# Designing an antibody against a tail fiber assembly protein

The target is a tail fiber assembly protein, or possibly one domain of it, from an unclassified Pseudoalteromonas.

Target sequence: MLLSGTLNGKKVCNIEASSDLITEVQKVELQKSVDRLCLRKKRNALISKYDWTQMPDAPLTQEQKVVWSEYRQALRDLPQQFEDIHDAVWPVAPNA

Starting antibody Fv: VH: EVKLHQSGAELVNPGASVKISCKAPGYTFTEFFMEWVKQRPGHGLEWIGEIFPGDGDTNYNEKFKDKATFTADTSSNTAYMQLSSLTSDDSAVYYCAKSPFDYWGQGTTVTVSS VL: DIELTQSPSSMYASLGERVTITCKASQDISNNVNWFQQKPGKSPKTLIYHASNLKDGVPSRFSGSGSGQDYSLIISSLEFEDMGIYYCLQSFGWPYTFGGGTKLELK

The predicted pose of the binder on its target:
């Protein structure tokens, strides 16, 4: 398994998880960096996907607009609450 | 009223840097991504990337990650794009646009002398 | 990268004619499509967002349709002021990508 991420402020790419060239502590730090990036990328994608619901002329009722706004706020707050994508509790998108 | 206003045209030497501003009054600046787009004759429109002014997070098109740097100043509702190590391929019109691309700036022409 | 194939690349049309411009995505993009008009020397102007929503202030002769991978911009009765270049954009996945454009000229 190959690891990539940030180690001591430097980008490190494609290091074998079994490599003797890095310590177990460094492997854990690389995985944390990847998990942090993944949480932020998922959060950003969900915000962007639903930006249209905030348009004044979107075909949504006022109640629906409020529910979408609350969903988007929960997404905006998520990186403050969790650093690790595996620990994150994701809000559920409206109108399923 | 949403009105994106960009800084003026730039004529620059190869190897230099330029910083383009995009003032974005008329909406809650911190709640939407600001998009950056490049347009050259014969190359159409290319997405450079985006910044979320609310927390400063960025997403770059891989093609531009070593070329462009985004920042935002929430006290002035202004987004910035810096282009570095300029070459003739960087000569283009650059646009800012508010997500979801519902408003565009007027464009900034960058000309890199050869 | 998600490719948008826009057709035609250019066309001539007469005043009053119905014009259809298509945008085909390389994968399902779930209506995350915008349409823009650009006139020479001007910035793009948003016509349609989220596949079919007409932006306020855009004439009702413009409409958008489609789903999945296949999207269309329709001008029901061409006006002289509609000359220009039209682009589609997908915002479903990074990097966001534009169609190659359709140049619309008066016949």
């Amino acid at each position: 398994m190959l690891l990539s991420g940030t180690l001591n402020g430097k980008k490190v790419c494609n290091i074998e998880a079994s490599s003797d060239l890095i310590t177990e502590v460094q492997k854990v730090e690389l995985q944390k960096s990847v998990d942090r990036l993944c949480l932020r990328k998922k959060r950003n994608a969900l915000i962007s996907k639903y930006d249209w619901t905030q348009m004044p002329d979107a075909p949504l009722t006022q109640e629906q607009k409020v529910v979408w706004s609350e969903y988007r706020q929960a997404l905006r707050d998520l990186p403050q609450q969790f650093e690790d994508i595996h620990d994150a509790v994701w809000p559920v998108a409206p109108n399923a | 009223e949403v009105k994106l206003h960009q800084s003026g045209a730039e004529l620059v030497n190869p190897g230099a840097s330029v910083k383009i501003s995009c003032k974005a009054p008329g909406y809650t600046f911190t709640e939407f991504f600001m998009e950056w787009v490049k347009q050259r004759p014969g190359h159409g429109l290319e997405w450079i990337g985006e910044i979320f002014p609310g927390d400063g997070d960025t997403n770059y098109n891989e093609k531009f990650k070593d070329k462009a740097t985004f920042t935002a100043d929430t006290s002035s509702n202004t987004a910035y794009m810096q282009l570095s190590s300029l070459t003739s391929d960087d000569s283009a019109v650059y646009y800012c646009a508010k997500s979801p691309f519902d408003y565009w700036g007027q464009g900034t022409t960058v000309t890199v002398s050869s | 990268d998600i490719e948008l194939t826009q057709s035609p690349s250019s066309m001539y049309a007469s005043l009053g004619e119905r014009v259809t411009i298509t945008c085909k995505a390389s994968q399902d993009i779930s209506n995350n499509v915008n349409w823009f008009q650009q006139k020479p020397g001007k910035s793009p102007k948003t016509l349609i967002y989220h596949a079919s929503n007409l932006k306020d202030g855009v004439p009702s002769r413009f409409s958008g349709s489609g789903s999945g991978q296949d999207y269309s911009l329709i001008i029901s009765s061409l006006e002289f002021e509609d000359m220009g270049i039209y682009y589609c954009l997908q915002s479903f996945g990074w990097p966001y990508t534009f169609g190659g454009g359709t140049k619309l000229e008066l016949k």

The site is largely helical, with a basic stretch from Arg40 to Arg43, a middle region around Asp51 and Trp52, a loop carrying Met55, Asp57 and Pro59, and a helix bearing Arg72 and Arg76.

Antibody residues are marked VH or VL and numbered sequentially along each chain; unmarked residues belong to the target. Each design is compared with the template, the best design so far. None of these antibodies has been made or assayed, so all structures and binding effects are predictions.

## Design 1

What does VL Tyr49Leu/Asp56Arg do?

Result: Predicted affinity falls, and no reliable pose emerges. In the template, framework residue VL Tyr49 lies against Met55 and hydrogen-bonds to Asp57 and the loop backbone. Leucine cannot make those bonds, which may outweigh any relief from removing the negative VL Asp56 beside Asp57.

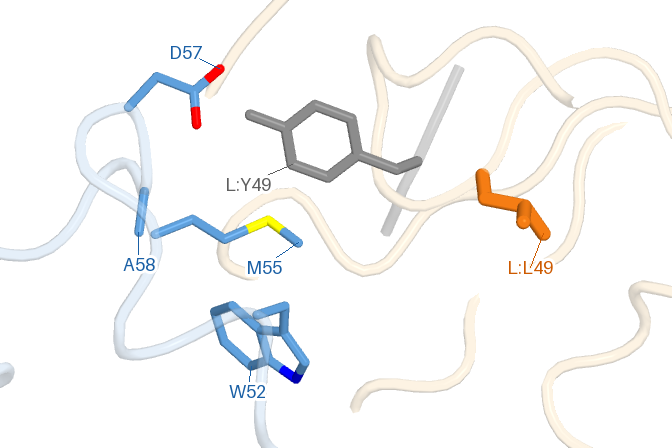
VL Tyr49Leu near Trp52, Met55, Asp57 and Ala58, with the old side chain gray, the new one orange and target residues blue. In every panel, a dashed line is a polar contact in that particular model; the description keeps to bonds found in a majority of the models.

## Design 2

How does VH Glu31Ile with VL Asn53Gly fare?

Result: Predicted affinity falls. VH Glu31 in CDR-H1 rests against Arg76, and VL Asn53 in CDR-L2 against Pro59. Isoleucine removes a charge and glycine a whole side chain, but the uncertain pose leaves the cause open.

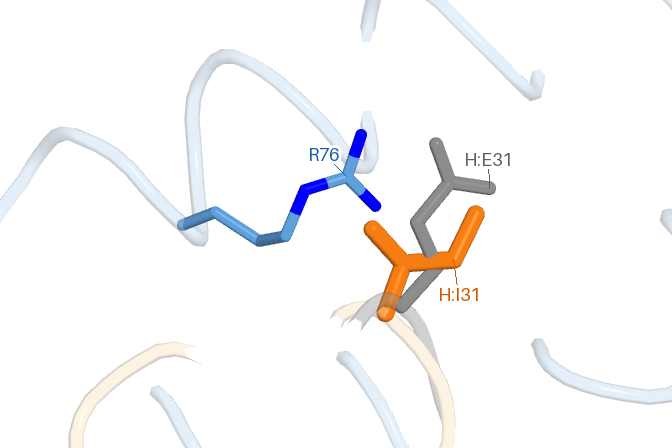
VH Glu31Ile near Arg76, laid onto the template's pose.

## Design 3

What follows from VH Phe52Leu alone, in CDR-H2?

Result: Predicted affinity rises, making this the template. The phenylalanine presses on Ile47 and Arg76, whereas leucine only grazes Arg43, Asn44 and Ile47. Meanwhile VH Phe32 gains contact with Met55, so the smaller side chain may let the antibody settle better.

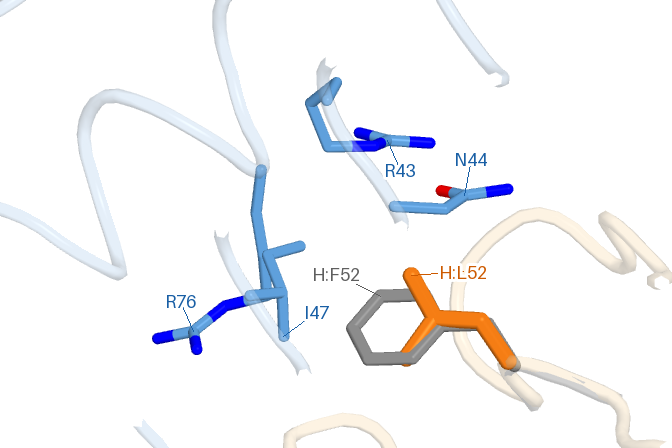
VH Phe52Leu with Arg43, Asn44, Ile47 and Arg76.

## Design 4

What about VH Phe33Tyr with VL Asn53Ile?

Result: Predicted affinity falls sharply, with no dependable pose. VH Phe33 sits against Asn44 and Ile47, where an added hydroxyl might not fit. The branched isoleucine replacing the asparagine beside Pro59 could equally be responsible.

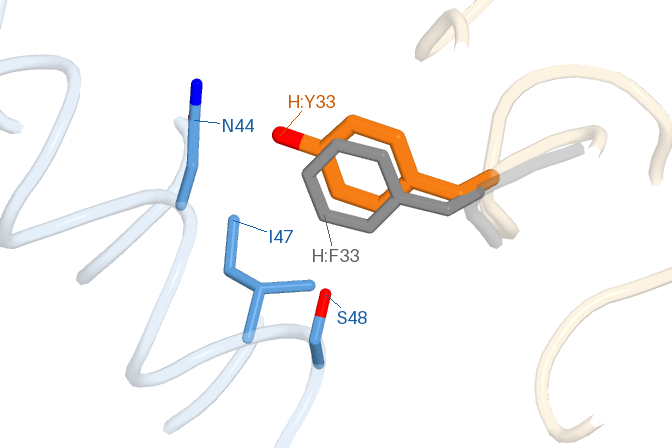
VH Phe33Tyr with Asn44, Ile47 and Ser48.

## Design 5

Where does VH Leu52Met/Asp57Thr take us?

Result: Predicted affinity falls, and the binding arrangement is unresolved. VH Asp57 forms salt bridges with Arg40 and Arg43 and a hydrogen bond with Asn44. Neutral threonine cannot keep the bridges, a plausible cost, though the longer methionine may contribute.

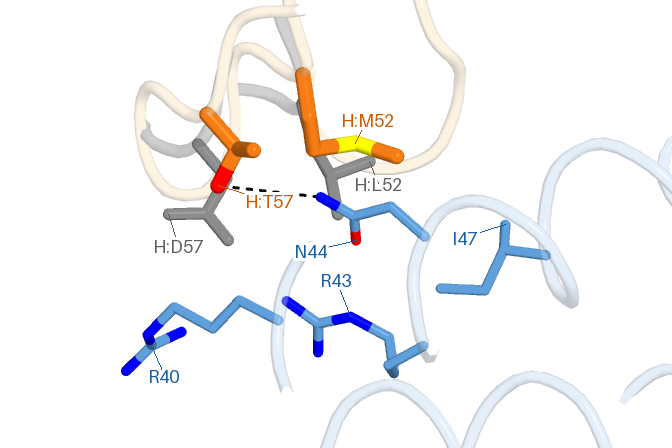
VH Leu52Met/Asp57Thr with Arg40, Arg43, Asn44 and Ile47.

## Design 6

What happens with VH Glu31Lys and VL Asn53Tyr?

Result: Predicted affinity holds about level, and the template stays. Lysine trades a salt bridge to Arg76 for a nearby like charge, but keeps the backbone hydrogen bond to Arg72. Tyrosine reaches Trp52 as well as Pro59, so a loss and a gain may cancel.

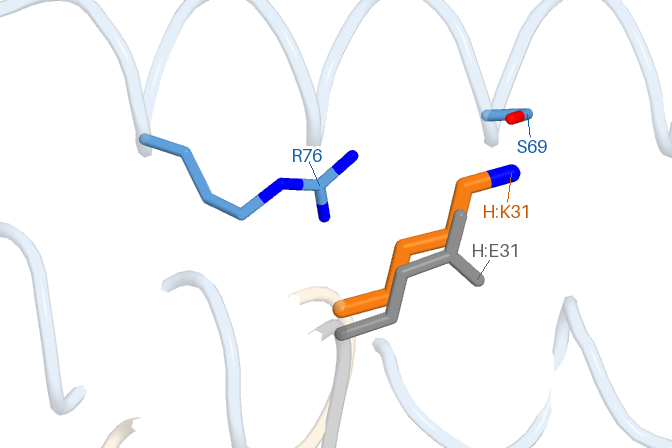
VH Glu31Lys with Ser69 and Arg76.

## Design 7

And if VH Glu31Lys is paired with VL Tyr49Phe?

Result: Predicted affinity falls. Phenylalanine still lies against Trp52, Met55 and Asp57, but without the hydroxyl it loses the hydrogen bonds to the loop. The Arg76 salt bridge also goes, as does VH Phe32's contact with Met55. Since design 6 tolerates the lysine, the missing hydroxyl is a likely, though unisolated, cause.

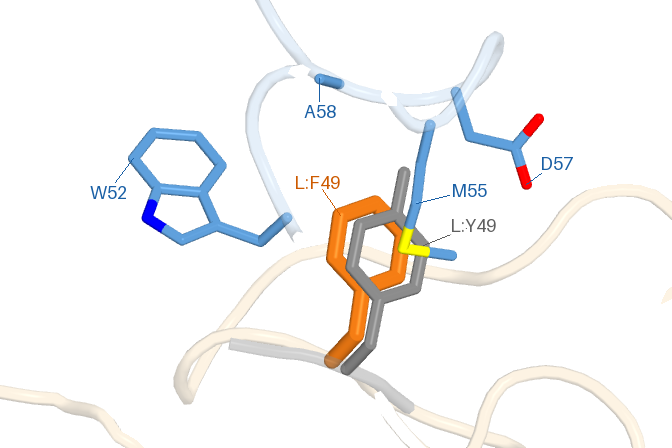
VL Tyr49Phe with Trp52, Met55, Asp57 and Ala58.

## Design 8

What does VH Lys98Tyr/Pro100Tyr do in CDR-H3?

Result: Predicted affinity is essentially unchanged, so the template remains. VH Tyr100 adds Trp52 to proline's contacts with Asp51 and Met55, while VH Tyr98 makes no lasting contact. Possibly offsetting this, VH Glu31 exchanges its Arg76 salt bridge for a backbone hydrogen bond, and VH Phe32 leaves Met55.

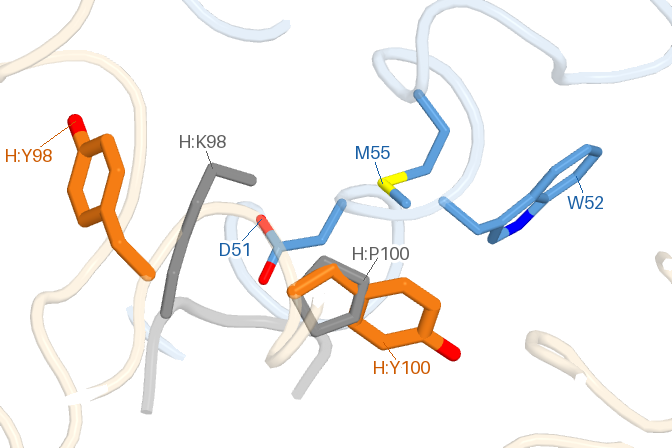
VH Lys98Tyr/Pro100Tyr with Asp51, Trp52 and Met55.

## Design 9

How does VH Ser99Phe with VL Tyr49Gly/Asn53Val compare?

Result: Predicted affinity falls steeply, and the complex cannot be placed with confidence. A bulky ring replaces the serine bonded to Asp51, glycine strips a ring from the target's loop, and valine replaces the contact with Pro59. Any of these could be costly.

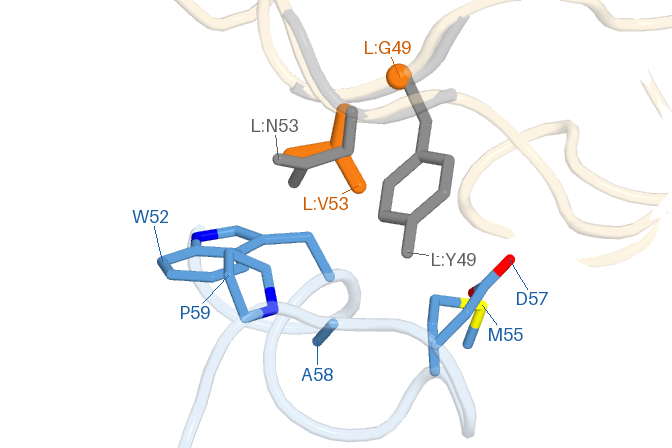
VL Tyr49Gly/Asn53Val near Trp52, Met55, Asp57 and Pro59, laid onto the template's pose.

## Design 10

What comes of VH Leu52Tyr/Asp55Lys?

Result: There is a large fall in predicted affinity, without a trustworthy pose. VH Asp55 pairs with Arg43, which lysine would be expected to repel. Tyrosine also restores the aromatic bulk removed in design 3.

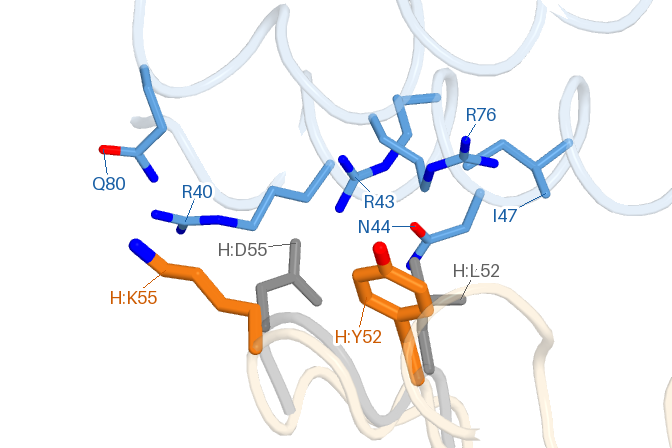
VH Leu52Tyr/Asp55Lys near Arg40, Arg43, Ile47 and Arg76, laid onto the template's pose.

## Design 11

What of VH Glu31Asp/Leu52Phe/Asp102Ser?

Result: Predicted affinity falls a long way, and the pose is uncertain. Aspartate shortens the acid facing Arg76, and serine alters a contact with Met55. Phenylalanine reverses the gain of design 3, making it a suspect, though perhaps not the whole explanation.

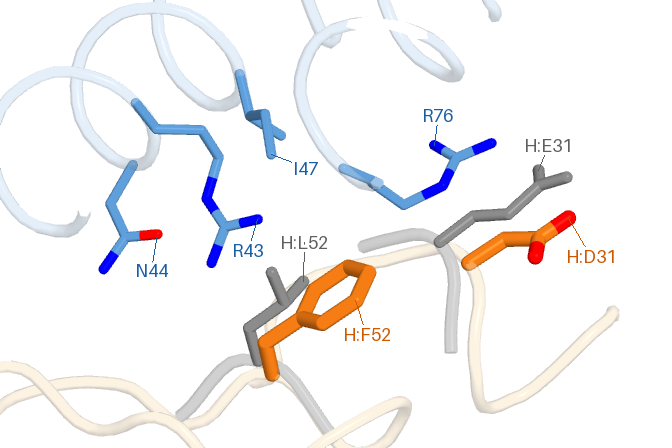
VH Glu31Asp/Leu52Phe near Arg43, Asn44, Ile47 and Arg76, laid onto the template's pose.

## Design 12

How does VH Asp57Thr fare alongside VL Asp56Ser?

Result: Predicted affinity falls heavily, with no settled pose. Serine removes a like charge near the target's Asp57, but threonine again forfeits the bridges to Arg40 and Arg43. Together with design 5, this suggests that the VH aspartate matters.

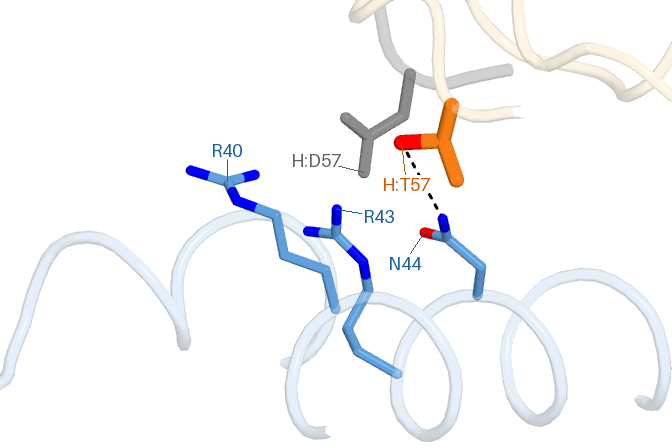
VH Asp57Thr with Arg40, Arg43 and Asn44.

## Design 13

What does VL Leu54Glu do in CDR-L2?

Result: Predicted affinity stays about the same, as does the template. Both side chains only skim the target's Asp57, probably too lightly for the new charge to matter.

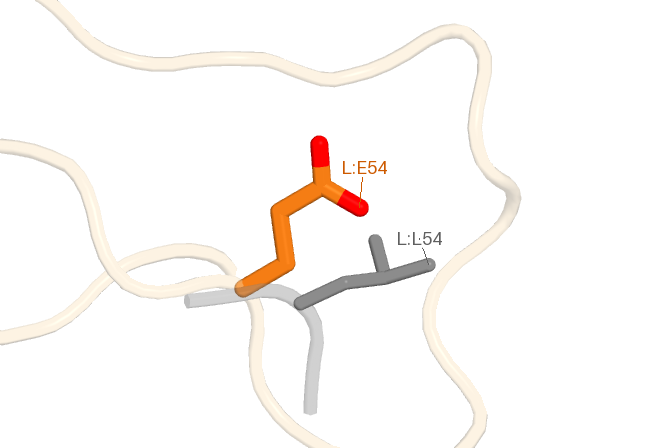
VL Leu54Glu, with no target residue close enough to be drawn.

## Design 14

What follows from VH Phe32Leu/Asp57Phe with VL Asp56Phe?

Result: Predicted affinity falls sharply, and no clear pose is found. Leucine removes a ring lying against Asp51, Gln54 and Met55. Phenylalanines replace both the acid beside the target's loop and the one bridging Arg40 and Arg43; the latter loss again seems a likely contributor.

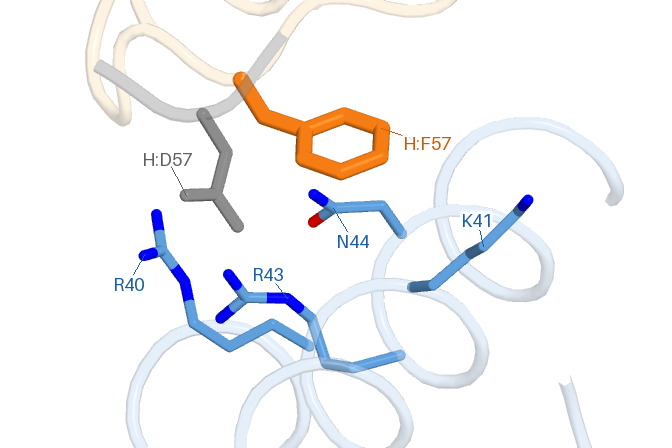
VH Asp57Phe with Arg40, Lys41, Arg43 and Asn44.

## Design 15

What about VL Ser30Asp/Asn53Leu?

Result: Predicted affinity rises, and both replacements enter the template. Leucine spans Trp52 and Pro59, two nonpolar surfaces, where asparagine meets only Pro59. In CDR-L1, VL Asp30 comes just within reach of the oppositely charged Lys49. Either could supply the gain.

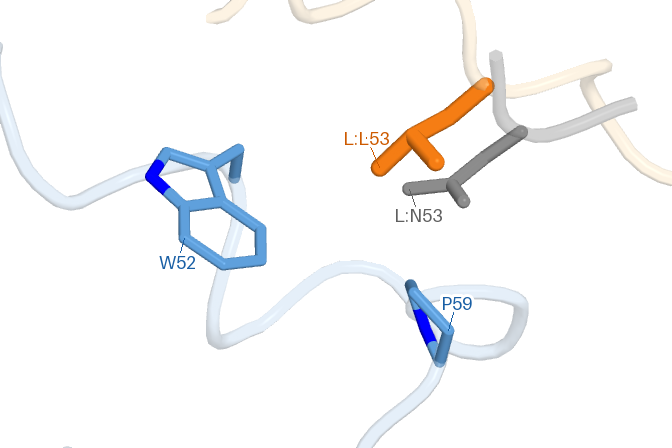
VL Asn53Leu with Trp52 and Pro59.

## Design 16

How does VH Glu31Asp/Asp102Ala with VL Asn32Ala compare?

Result: Predicted affinity rises, and all three carry forward. VH Asp31 keeps the Arg76 salt bridge and both backbone hydrogen bonds, while VL Ala32 gives up a faint contact with Lys49. VH Ala102 stays against Met55, which may prefer an uncharged neighbor. VH Phe32 also gains Arg72 and VL Lys55 gains Met55, but no single replacement can be credited.

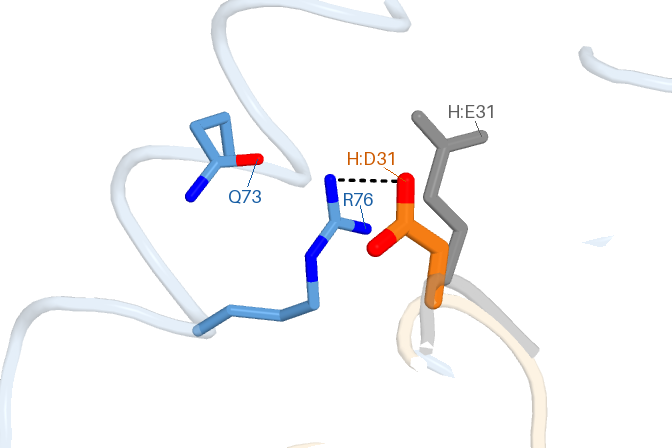
VH Glu31Asp with Gln73 and Arg76.

## Design 17

What happens with VH Ser99Ala and VL Tyr49His?

Result: Predicted affinity rises, giving a new template. Histidine preserves tyrosine's contacts with Trp52 and Met55 and its hydrogen bond to Asp57, though not the bond to the Ala58 backbone. Alanine loses the hydrogen bond to Asp51, and the two contacts gained in design 16 disappear. The contacts do not explain this improvement.

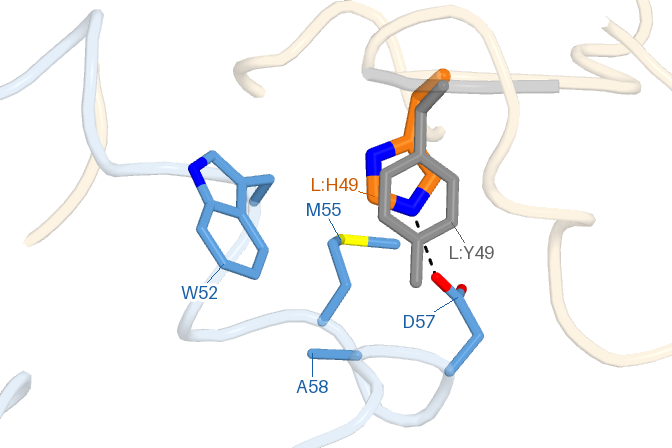
VL Tyr49His with Trp52, Met55, Asp57 and Ala58.

## Design 18

What does VH Asn59Ala with VL Leu53Val do?

Result: Predicted affinity falls steeply. Alanine gives up light contacts with Lys41 and Asn44. The shorter valine keeps Pro59 but exchanges Trp52 for Asp57. VL Asp56 again comes near that like charge, and VH Asp31 loses its backbone bond to Arg76, suggesting a wider shift in fit.

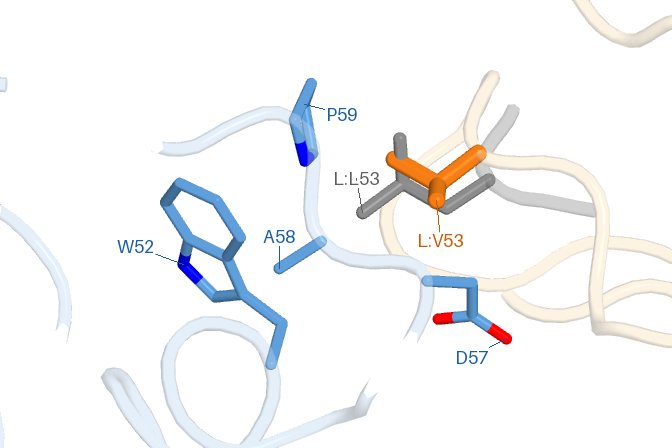
VL Leu53Val with Trp52, Asp57, Ala58 and Pro59.

## What this target wants

Design 17 is the best overall, with a confidently modelled interface and far higher predicted affinity than the start. It carries VH Glu31Asp/Phe52Leu/Ser99Ala/Asp102Ala and VL Ser30Asp/Asn32Ala/Tyr49His/Asn53Leu.

Final sequence: VH: EVKLHQSGAELVNPGASVKISCKAPGYTFTDFFMEWVKQRPGHGLEWIGEILPGDGDTNYNEKFKDKATFTADTSSNTAYMQLSSLTSDDSAVYYCAKAPFAYWGQGTTVTVSS VL: DIELTQSPSSMYASLGERVTITCKASQDIDNAVNWFQQKPGKSPKTLIHHASLLKDGVPSRFSGSGSGQDYSLIISSLEFEDMGIYYCLQSFGWPYTFGGGTKLELK

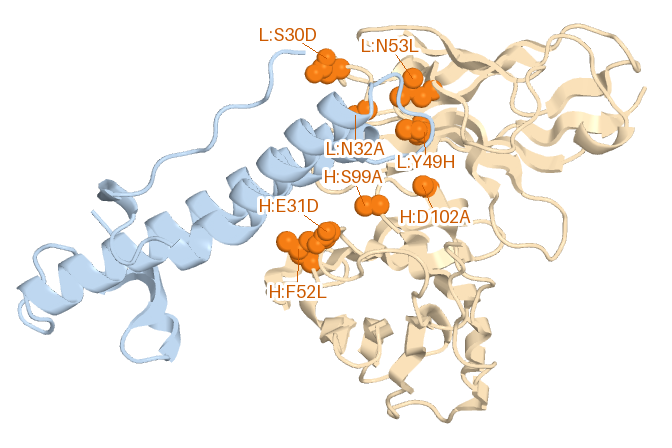
The final complex, with the target pale blue, the antibody pale orange and side chains that differ from the start as orange spheres.

The predictions favor aspartates at VH 55 and 57, facing Arg43 and Arg40. An acid at VH 31 suits Arg76, although lysine is tolerated in one pairing. At VH 52, leucine beats phenylalanine, the only gain traced to a single replacement.

Around Trp52 and the loop, they favor a ring able to hydrogen-bond at VL 49, such as histidine or tyrosine, and leucine at VL 53. The best design also has alanines at VH 99 and 102. VH Phe32, Phe33, Pro100 and Tyr103 and VL His50 and Trp94 supply further packing, while VL Tyr96 hydrogen-bonds to Ser48.

The predictions discourage removing the CDR-H2 acids, enlarging VH 52, losing hydrogen bonding at VL 49, and placing glycine, valine or isoleucine at VL 53. Most of these warnings come from combined replacements, so they remain inferences.